Nanobody substitutions against a Bacteroidota RNA-binding protein

The starting design is a nanobody (VHH) that sits against a helical surface of an RNA-binding protein from Bacteroidota, shown here as what may be a single domain. All structures and binding outcomes below are model predictions, not assay measurements.

Target sequence: MFSGNKEKKMSAAIKEWLNENNLDSKIEETRLMSEWENIVGSLINEHTVSKRIDKGVLYIKLDSASLRHELSYARDKLKNNLNKTVGKEVIINIVFT

Starting nanobody: EVQLVESGGGQVETGGSLRLSCQASGSVSSIVTMAWFRQRPGKEREFVATINLPIDLTTYGSSVKGRFTISRDNAKSTVYLQMNSLKPEDTAVYYCYAEWPGGESWGQGTQVTVSS

Predicted structure:
Amino acid sequence: MFSGNKEKKMSAAIKEWLNENNLDSKIEETRLMSEWENIVGSLINEHTVSKRIDKGVLYIKLDSASLRHELSYARDKLKNNLNKTVGKEVIINIVFT
Amino acid sequence: EVQLVESGGGQVETGGSLRLSCQASGSVSSIVTMAWFRQRPGKEREFVATINLPIDLTTYGSSVKGRFTISRDNAKSTVYLQMNSLKPEDTAVYYCYAEWPGGESWGQGTQVTVSS
Repeated sequence: MFSGNKEKKMSAAIKEWLNENNLDSKIEETRLMSEWENIVGSLINEHTVSKRIDKGVLYIKLDSASLRHELSYARDKLKNNLNKTVGKEVIINIVFT
Repeated sequence: EVQLVESGGGQVETGGSLRLSCQASGSVSSIVTMAWFRQRPGKEREFVATINLPIDLTTYGSSVKGRFTISRDNAKSTVYLQMNSLKPEDTAVYYCYAEWPGGESWGQGTQVTVSS
């Protein structure tokens, strides 16, 4: 749509506005949650009922008790992989419900 | 794209063991999940076992838990299914499955036959 240099200047201004209005944090949380399937794969994602982030905690609701149990042992690896996809520490913990 | 080749199928007596192999080739570094599915005679394809490569999480179907083990080698291009204490009900075509962002691939299948 826009040329390269003009698009880059508009992108920077938009990013600054989003950060000043705390919308940058919401966008990062949304990106992290959208990466869920890319990290856990479709087989685990199909058992994921809902995802939400509140105060740095990712809440994952699962419809399988055995999967909830198994994922709890991989909590730190999962957190680190998800944060890595966004390039910063968006979440500090994961709670499986 | 990823291509999958299964091997290790065959005929075995009840109580026996087999080890299936699935070798992946192509864009293997992008693979997120590898899994085994099976199709028993007259049934739909069903989940057997999976391994999530980023977090090394393995899960199993209830009918095979405790008897089957999915694993991978250090190169992460090959996964195995160790099948112990085989039963006639385990007779099926076993399919290797791989997925990555934007795609998935299936192997051609390998026949496992468990006789009485």

Residues are numbered sequentially along each chain, not by an antibody scheme. In the binder's CDR2, N52 hydrogen-bonds to the backbone of target I39 and V40, and I55 rests against target A74, K77 and L78. Binder D56 forms a salt bridge with target K77, while binder L57 lies against target E70 and L71.

The binder's V32 in CDR1 and P101 in CDR3 both touch target N38, and its framework residue F37 meets target L43. CDR3 residue E99 hydrogen-bonds to target S42 and lies near the like charge of target E37. Each mutant is made from the baseline, the best design so far, and compared with it.

1. Q: Would the T50→M mutant, in CDR2, be predicted to bind weaker than the baseline, or stronger? A: Stronger, most likely. Threonine only grazes target L43, whereas methionine packs against both L43 and I44. The longer, flexible, nonpolar side chain probably covers hydrophobic surface that threonine cannot reach. M50 joins the baseline.

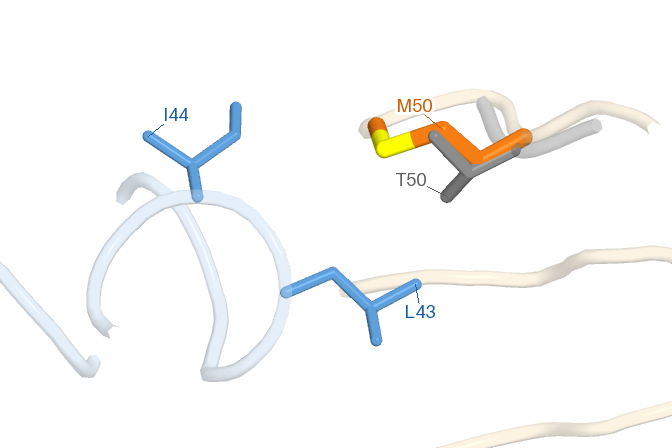
T50→M beside target L43 and I44, with the old side chain gray, the new one orange and target residues blue. Each close-up shows one of several predicted models, with close polar atoms joined by dashes; only those that persist from model to model count as bonds in the text.

2. Q: Does Y97→E, in CDR3, raise predicted binding? A: It doesn't; it lowers it. The tyrosine lies against target L43, but glutamate finds no steady partner. Binder F37 also loses L43, although binder F47 picks it up. A charged group is presumably a poor replacement for an aromatic ring beside this leucine. Y97 stays.

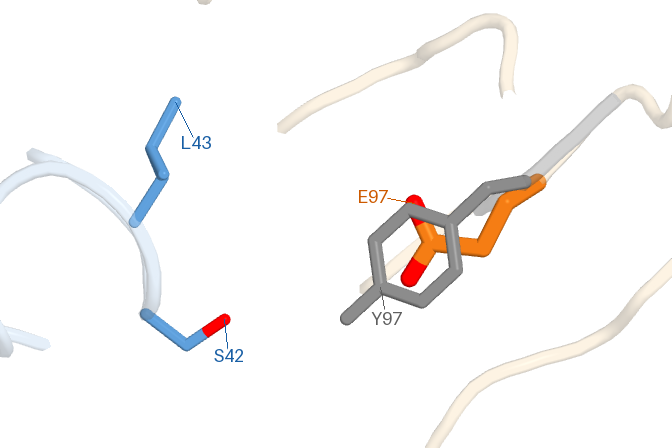
Y97→E with target S42 and L43.

3. Q: Is T59→D, in CDR2, expected to increase affinity? A: Yes, an increase is expected. Threonine brushes target L67 and E70, while aspartate hydrogen-bonds to target S66 and packs against L67. A carboxylate is a good acceptor for a serine hydroxyl, which may explain the gain even as binder P54 eases off target I39. D59 is carried forward.

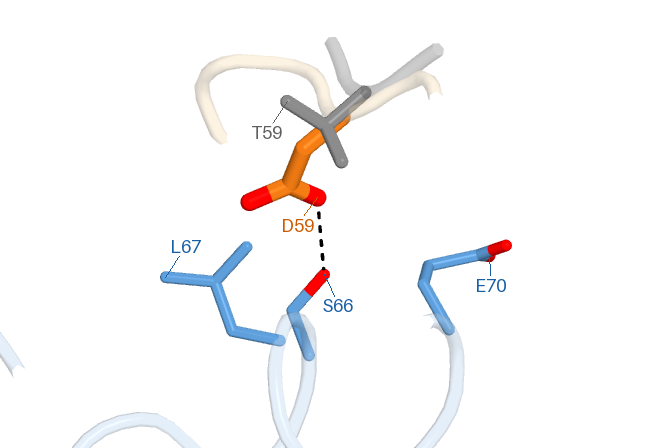
T59→D with target S66, L67 and E70.

4. Q: Would V32→I/P54→L/E99→D, spanning all three CDRs, make predicted binding weaker or stronger? A: Stronger, most likely. Binder I32 settles against target N38 and G41, and binder L54 against target I39, firming up two glancing contacts. The shorter D99 keeps the hydrogen bond to the backbone of target S42 but gives up glutamate's other contacts with G41 and S42. Elsewhere, binder D56 regains its salt bridge with target K77, and binder L57 reaches target I44. Better nonpolar packing may contribute, but this mutant cannot assign the credit. All three substitutions enter the baseline.

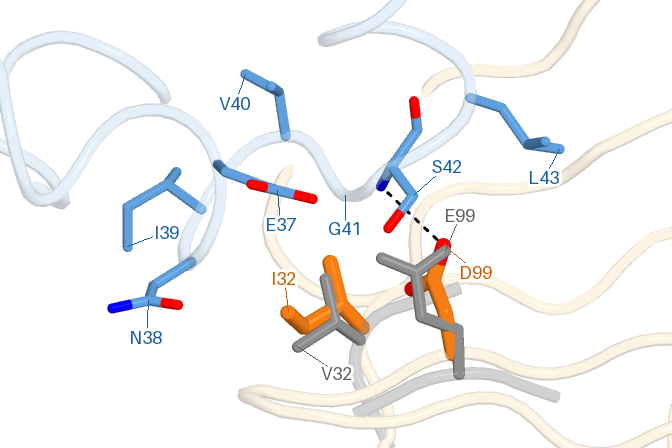
E99→D and V32→I along the target stretch from E37 to L43.

5. Q: Does I32→R, in CDR1, raise predicted binding? A: It doesn't; it lowers it. Arginine keeps the contacts with target N38 and G41 and adds a hydrogen bond to N38, but binder P101 loses its hold on that residue. The new bond may not repay the cost of confining a long, charged side chain and displacing water from it. I32 stays.

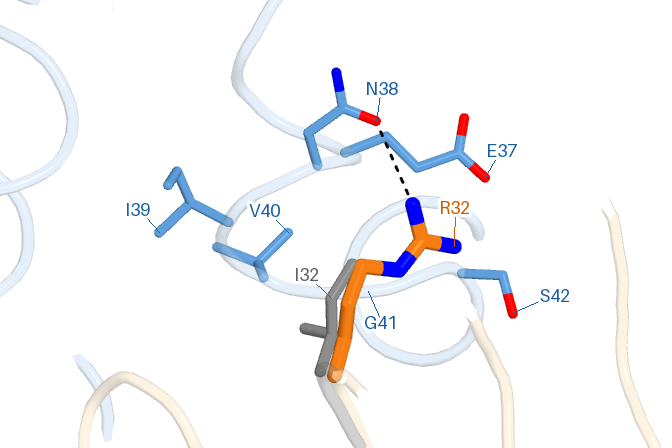
I32→R with target E37 through S42, including N38 and G41.

6. Q: Is the reversion I32→V expected to increase affinity? A: No; essentially no change is expected. Valine only skims target N38 through G41, while binder T33 gains contact with target L43. Either branched, nonpolar residue seems to serve. This suggests that the gain in mutant 4 owes more to P54→L, E99→D or both. The baseline keeps I32.

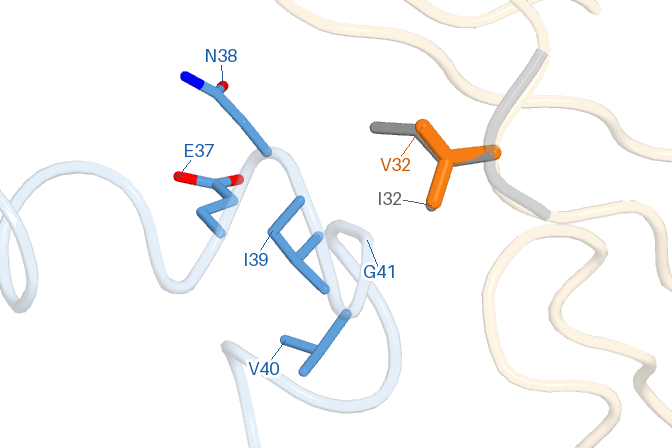
I32→V with target E37, N38, I39, V40 and G41.

7. Q: Would the N52→L mutant, in CDR2, be predicted to bind weaker or stronger? A: Weaker, most likely. Leucine is close to asparagine in size and touches target V40, but its side chain cannot hydrogen-bond to the backbone of I39 and V40. The salt bridge to target K77 disappears too, as do the contacts of binder L57 with target I44 and binder P101 with target N38. The asparagine probably anchors the loop, and it stays.

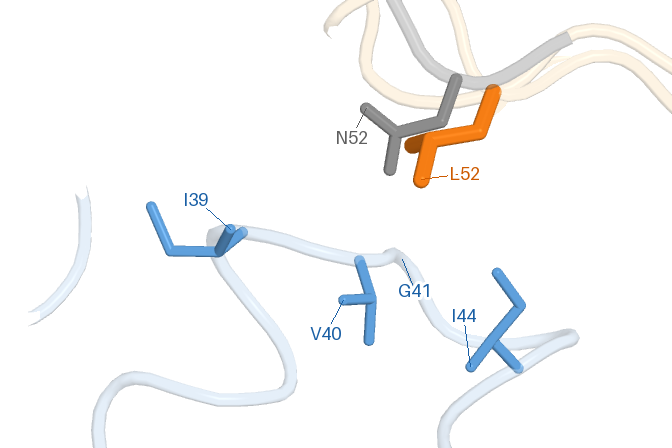
N52→L with target I39, V40, G41 and I44.

8. Q: Does T58→Y, in CDR2, raise predicted binding? A: It doesn't; binding is about flat. Threonine and tyrosine alike scarcely reach target E70, and a new contact between binder T33 and target L43 brings no evident benefit. Position 58 appears to lie at the margin, where a large ring has little to engage. T58 is retained.

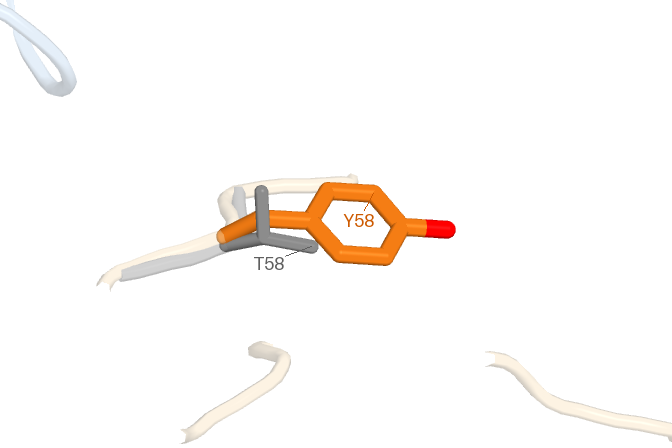
T58→Y, with no target residue close enough to be drawn.

9. Q: Is I55→W, in CDR2, expected to increase affinity? A: No; a large decrease is expected. Isoleucine nestles against target A74, K77 and L78. With tryptophan, the model cannot place the binder with confidence, so there are no reliable new contacts to compare. The bulky indole may simply not suit the space along this helix. I55 stays.

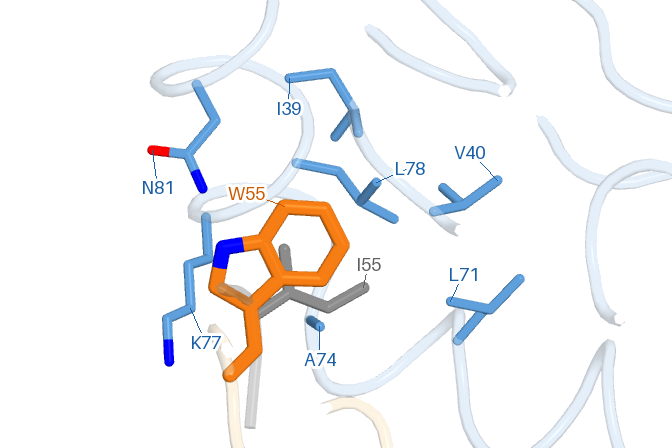
I55→W amid target residues including A74, K77 and L78.

10. Q: Would the I32→Q mutant be predicted to bind weaker or stronger? A: Much weaker, most likely. Glutamine touches target N38 and hydrogen-bonds to its backbone, but loses G41. Other new hydrogen bonds, to target S42 and S66, do not rescue it. Taken with arginine and valine, this suggests that position 32 prefers a compact, nonpolar side chain, though the contacts do not explain why glutamine fares so much worse. I32 remains.

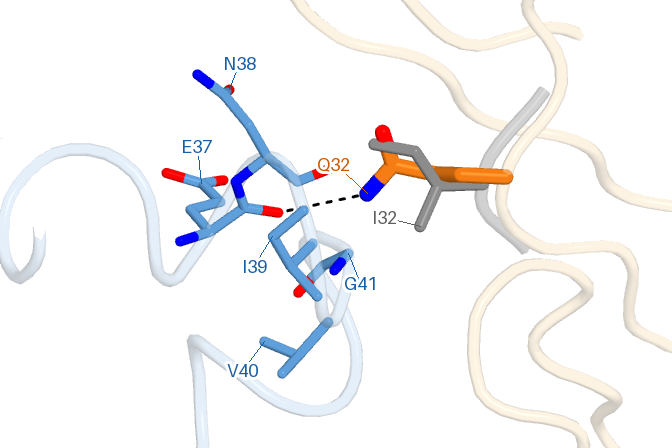
I32→Q with target E37, N38, I39, V40 and G41.

11. Q: Does L57→F/D59→N/Y97→D, across CDR2 and CDR3, raise predicted binding? A: It doesn't; it lowers it sharply. Binder F57 adds target L67 to leucine's contacts, and binder N59 trades target S66 and L67 for a hydrogen bond to E70. Binder D97 loses target L43, and binder I55 slips off target A74. The acid at 97 echoes mutant 2 and is a plausible contributor, but the three effects cannot be separated. None is kept.

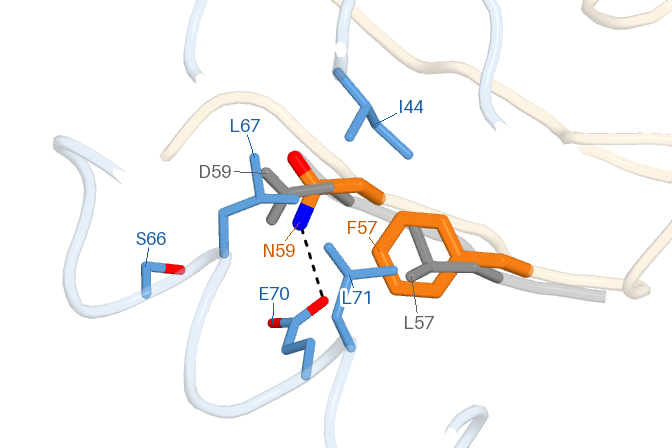
L57→F and D59→N with target I44, S66, L67, E70 and L71.

12. Q: Is A35→V, in CDR1, expected to increase affinity? A: No; a decrease is expected. Valine presses on target L43, which alanine hardly touches. Binder F47 also gains that contact, but binder F37 and Y97 both lose it. The added bulk seems to disturb an already well-filled space around the leucine. A35 stays.

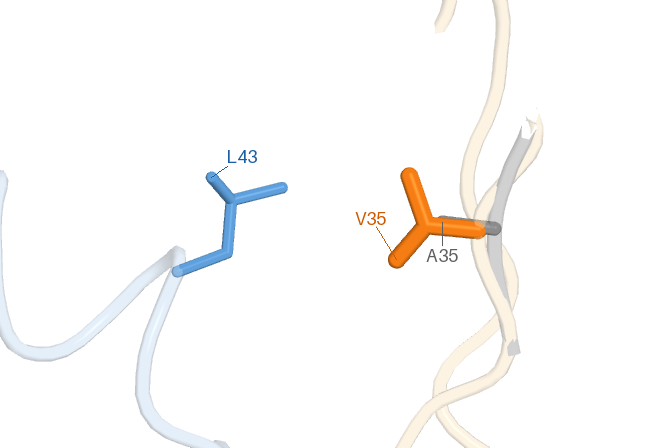
A35→V beside target L43.

13. Q: Would M50→F/I55→L/T58→N, all in CDR2, make predicted binding weaker or stronger? A: Weaker, most likely. Binder F50 keeps target L43 and I44 and adds L67, while binder L57 loses I44. Binder L55 exchanges target A74 for I39, and binder N58 stays as peripheral as threonine. Altered packing at 50 or 55 could be responsible, but neither is isolated here. The baseline is unchanged.

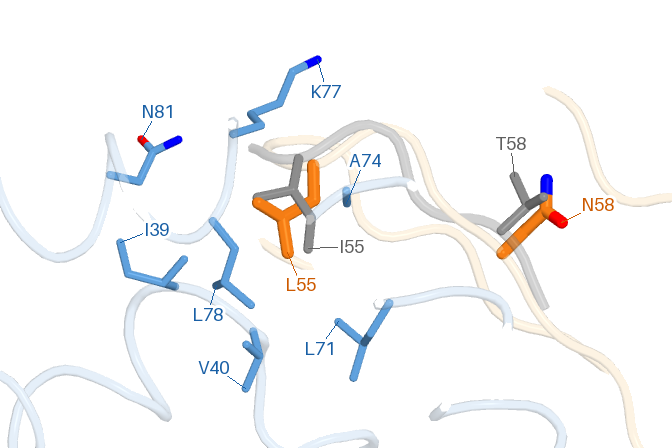
I55→L and T58→N, shown with target residues including I39, A74, K77 and L78.

14. Q: Does N52→W raise predicted binding? A: It doesn't; it lowers it greatly. Tryptophan touches target I39, V40, I44, L71 and L78 and keeps a hydrogen bond to the I39 backbone, but loses the one to V40. Meanwhile binder L54 leaves target I39, binder L57 leaves target I44, and the salt bridge to target K77 breaks. As with leucine, new nonpolar contact seems unable to replace asparagine's paired backbone bonds and the loop arrangement they support. N52 stays.

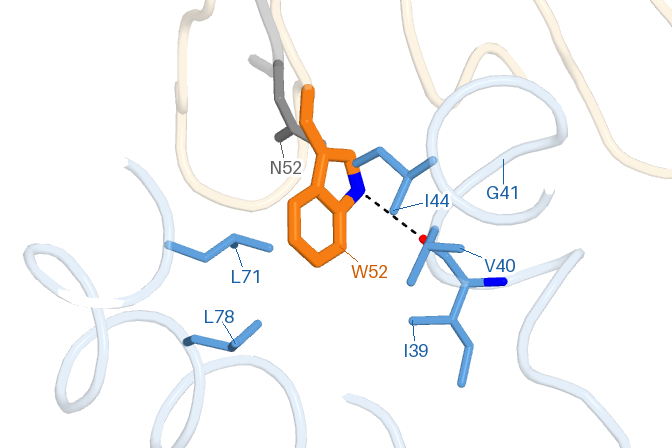
N52→W with target I39, V40, G41, I44, L71 and L78.

15. Q: Is L57→I, in CDR2, expected to increase affinity? A: No; about the same affinity is expected. Both isomers lie against target I44, E70 and L71. This spot apparently accepts a medium-sized aliphatic side chain with either branching pattern. L57 is retained.

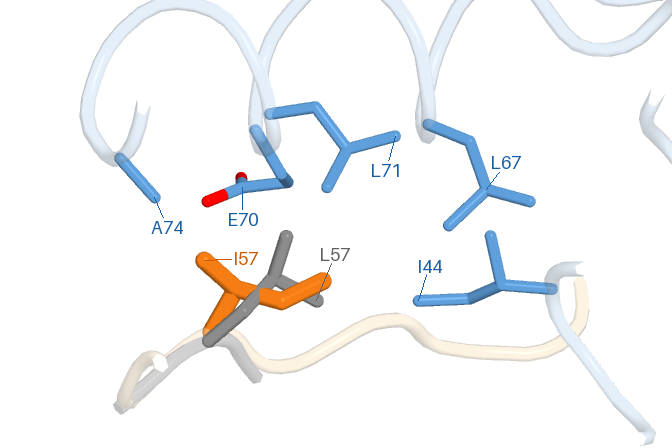
L57→I with target I44, L67, E70, L71 and A74.

16. Q: Would the I55→F mutant be predicted to bind weaker or stronger? A: Much weaker, most likely. Phenylalanine keeps target K77 and L78 but swaps A74 for I39. Binder D56 loses its salt bridge, and binder L57 loses target I44. Since tryptophan also fares badly, and the leucine-containing mutant loses A74 too, this site probably selects for isoleucine's shape as well as its hydrophobicity. I55 stays.

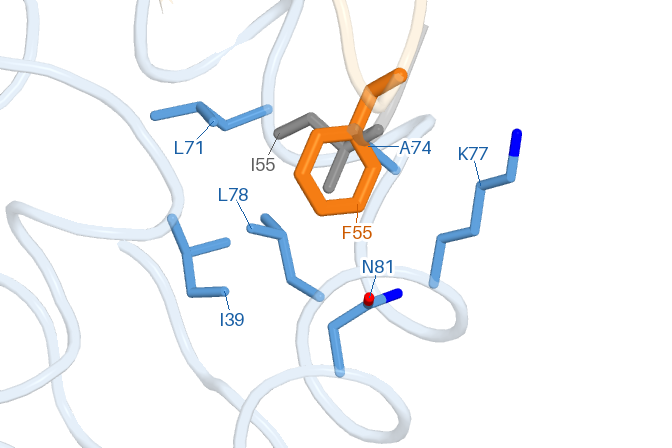
I55→F with target I39, L71, A74, K77, L78 and N81.

The best design overall is mutant 4, which carries V32→I/T50→M/P54→L/T59→D/E99→D relative to the start. It is predicted to bind far better than the starting nanobody, and its interface is modelled with confidence.

Final nanobody: EVQLVESGGGQVETGGSLRLSCQASGSVSSIITMAWFRQRPGKEREFVAMINLLIDLTDYGSSVKGRFTISRDNAKSTVYLQMNSLKPEDTAVYYCYADWPGGESWGQGTQVTVSS

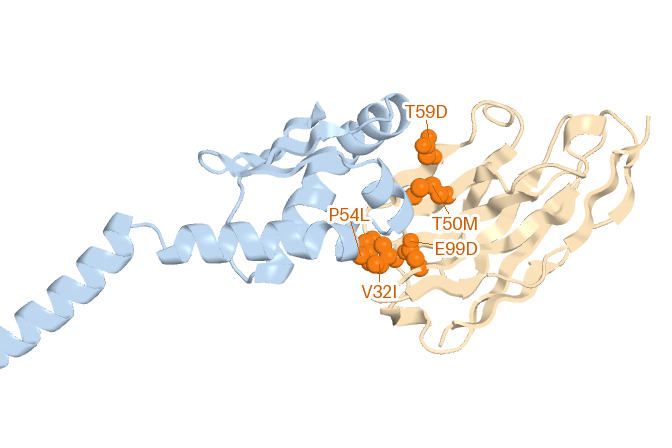
The whole final complex, with the target pale blue, the binder pale orange and the side chains that differ from the start as orange spheres.

What does this target want from a binder? The predictions favor an interface carried largely by CDR2, with nonpolar side chains of the right size. These are methionine at binder position 50 for target L43 and I44, isoleucine at 55 for target A74, K77 and L78, and leucine or isoleucine at 57 for target I44 and L71. Around target L43, they favor keeping binder F37 and Y97 with a small alanine at 35. Beside target N38, isoleucine or valine serves at binder position 32.

The favored polar contacts are specific: binder N52 to the backbone of target I39 and V40, binder D59 to target S66, and binder D56 to target K77. Binder L54 and D99 belong to the best design, though their separate contributions are unresolved, and position 58 appears tolerant. The predictions argue against aromatic rings at 55, hydrophobic replacements at 52, long polar side chains at 32, acids at 97 and added bulk at 35. On this surface, a new contact often fails to pay when it unseats the contacts around it.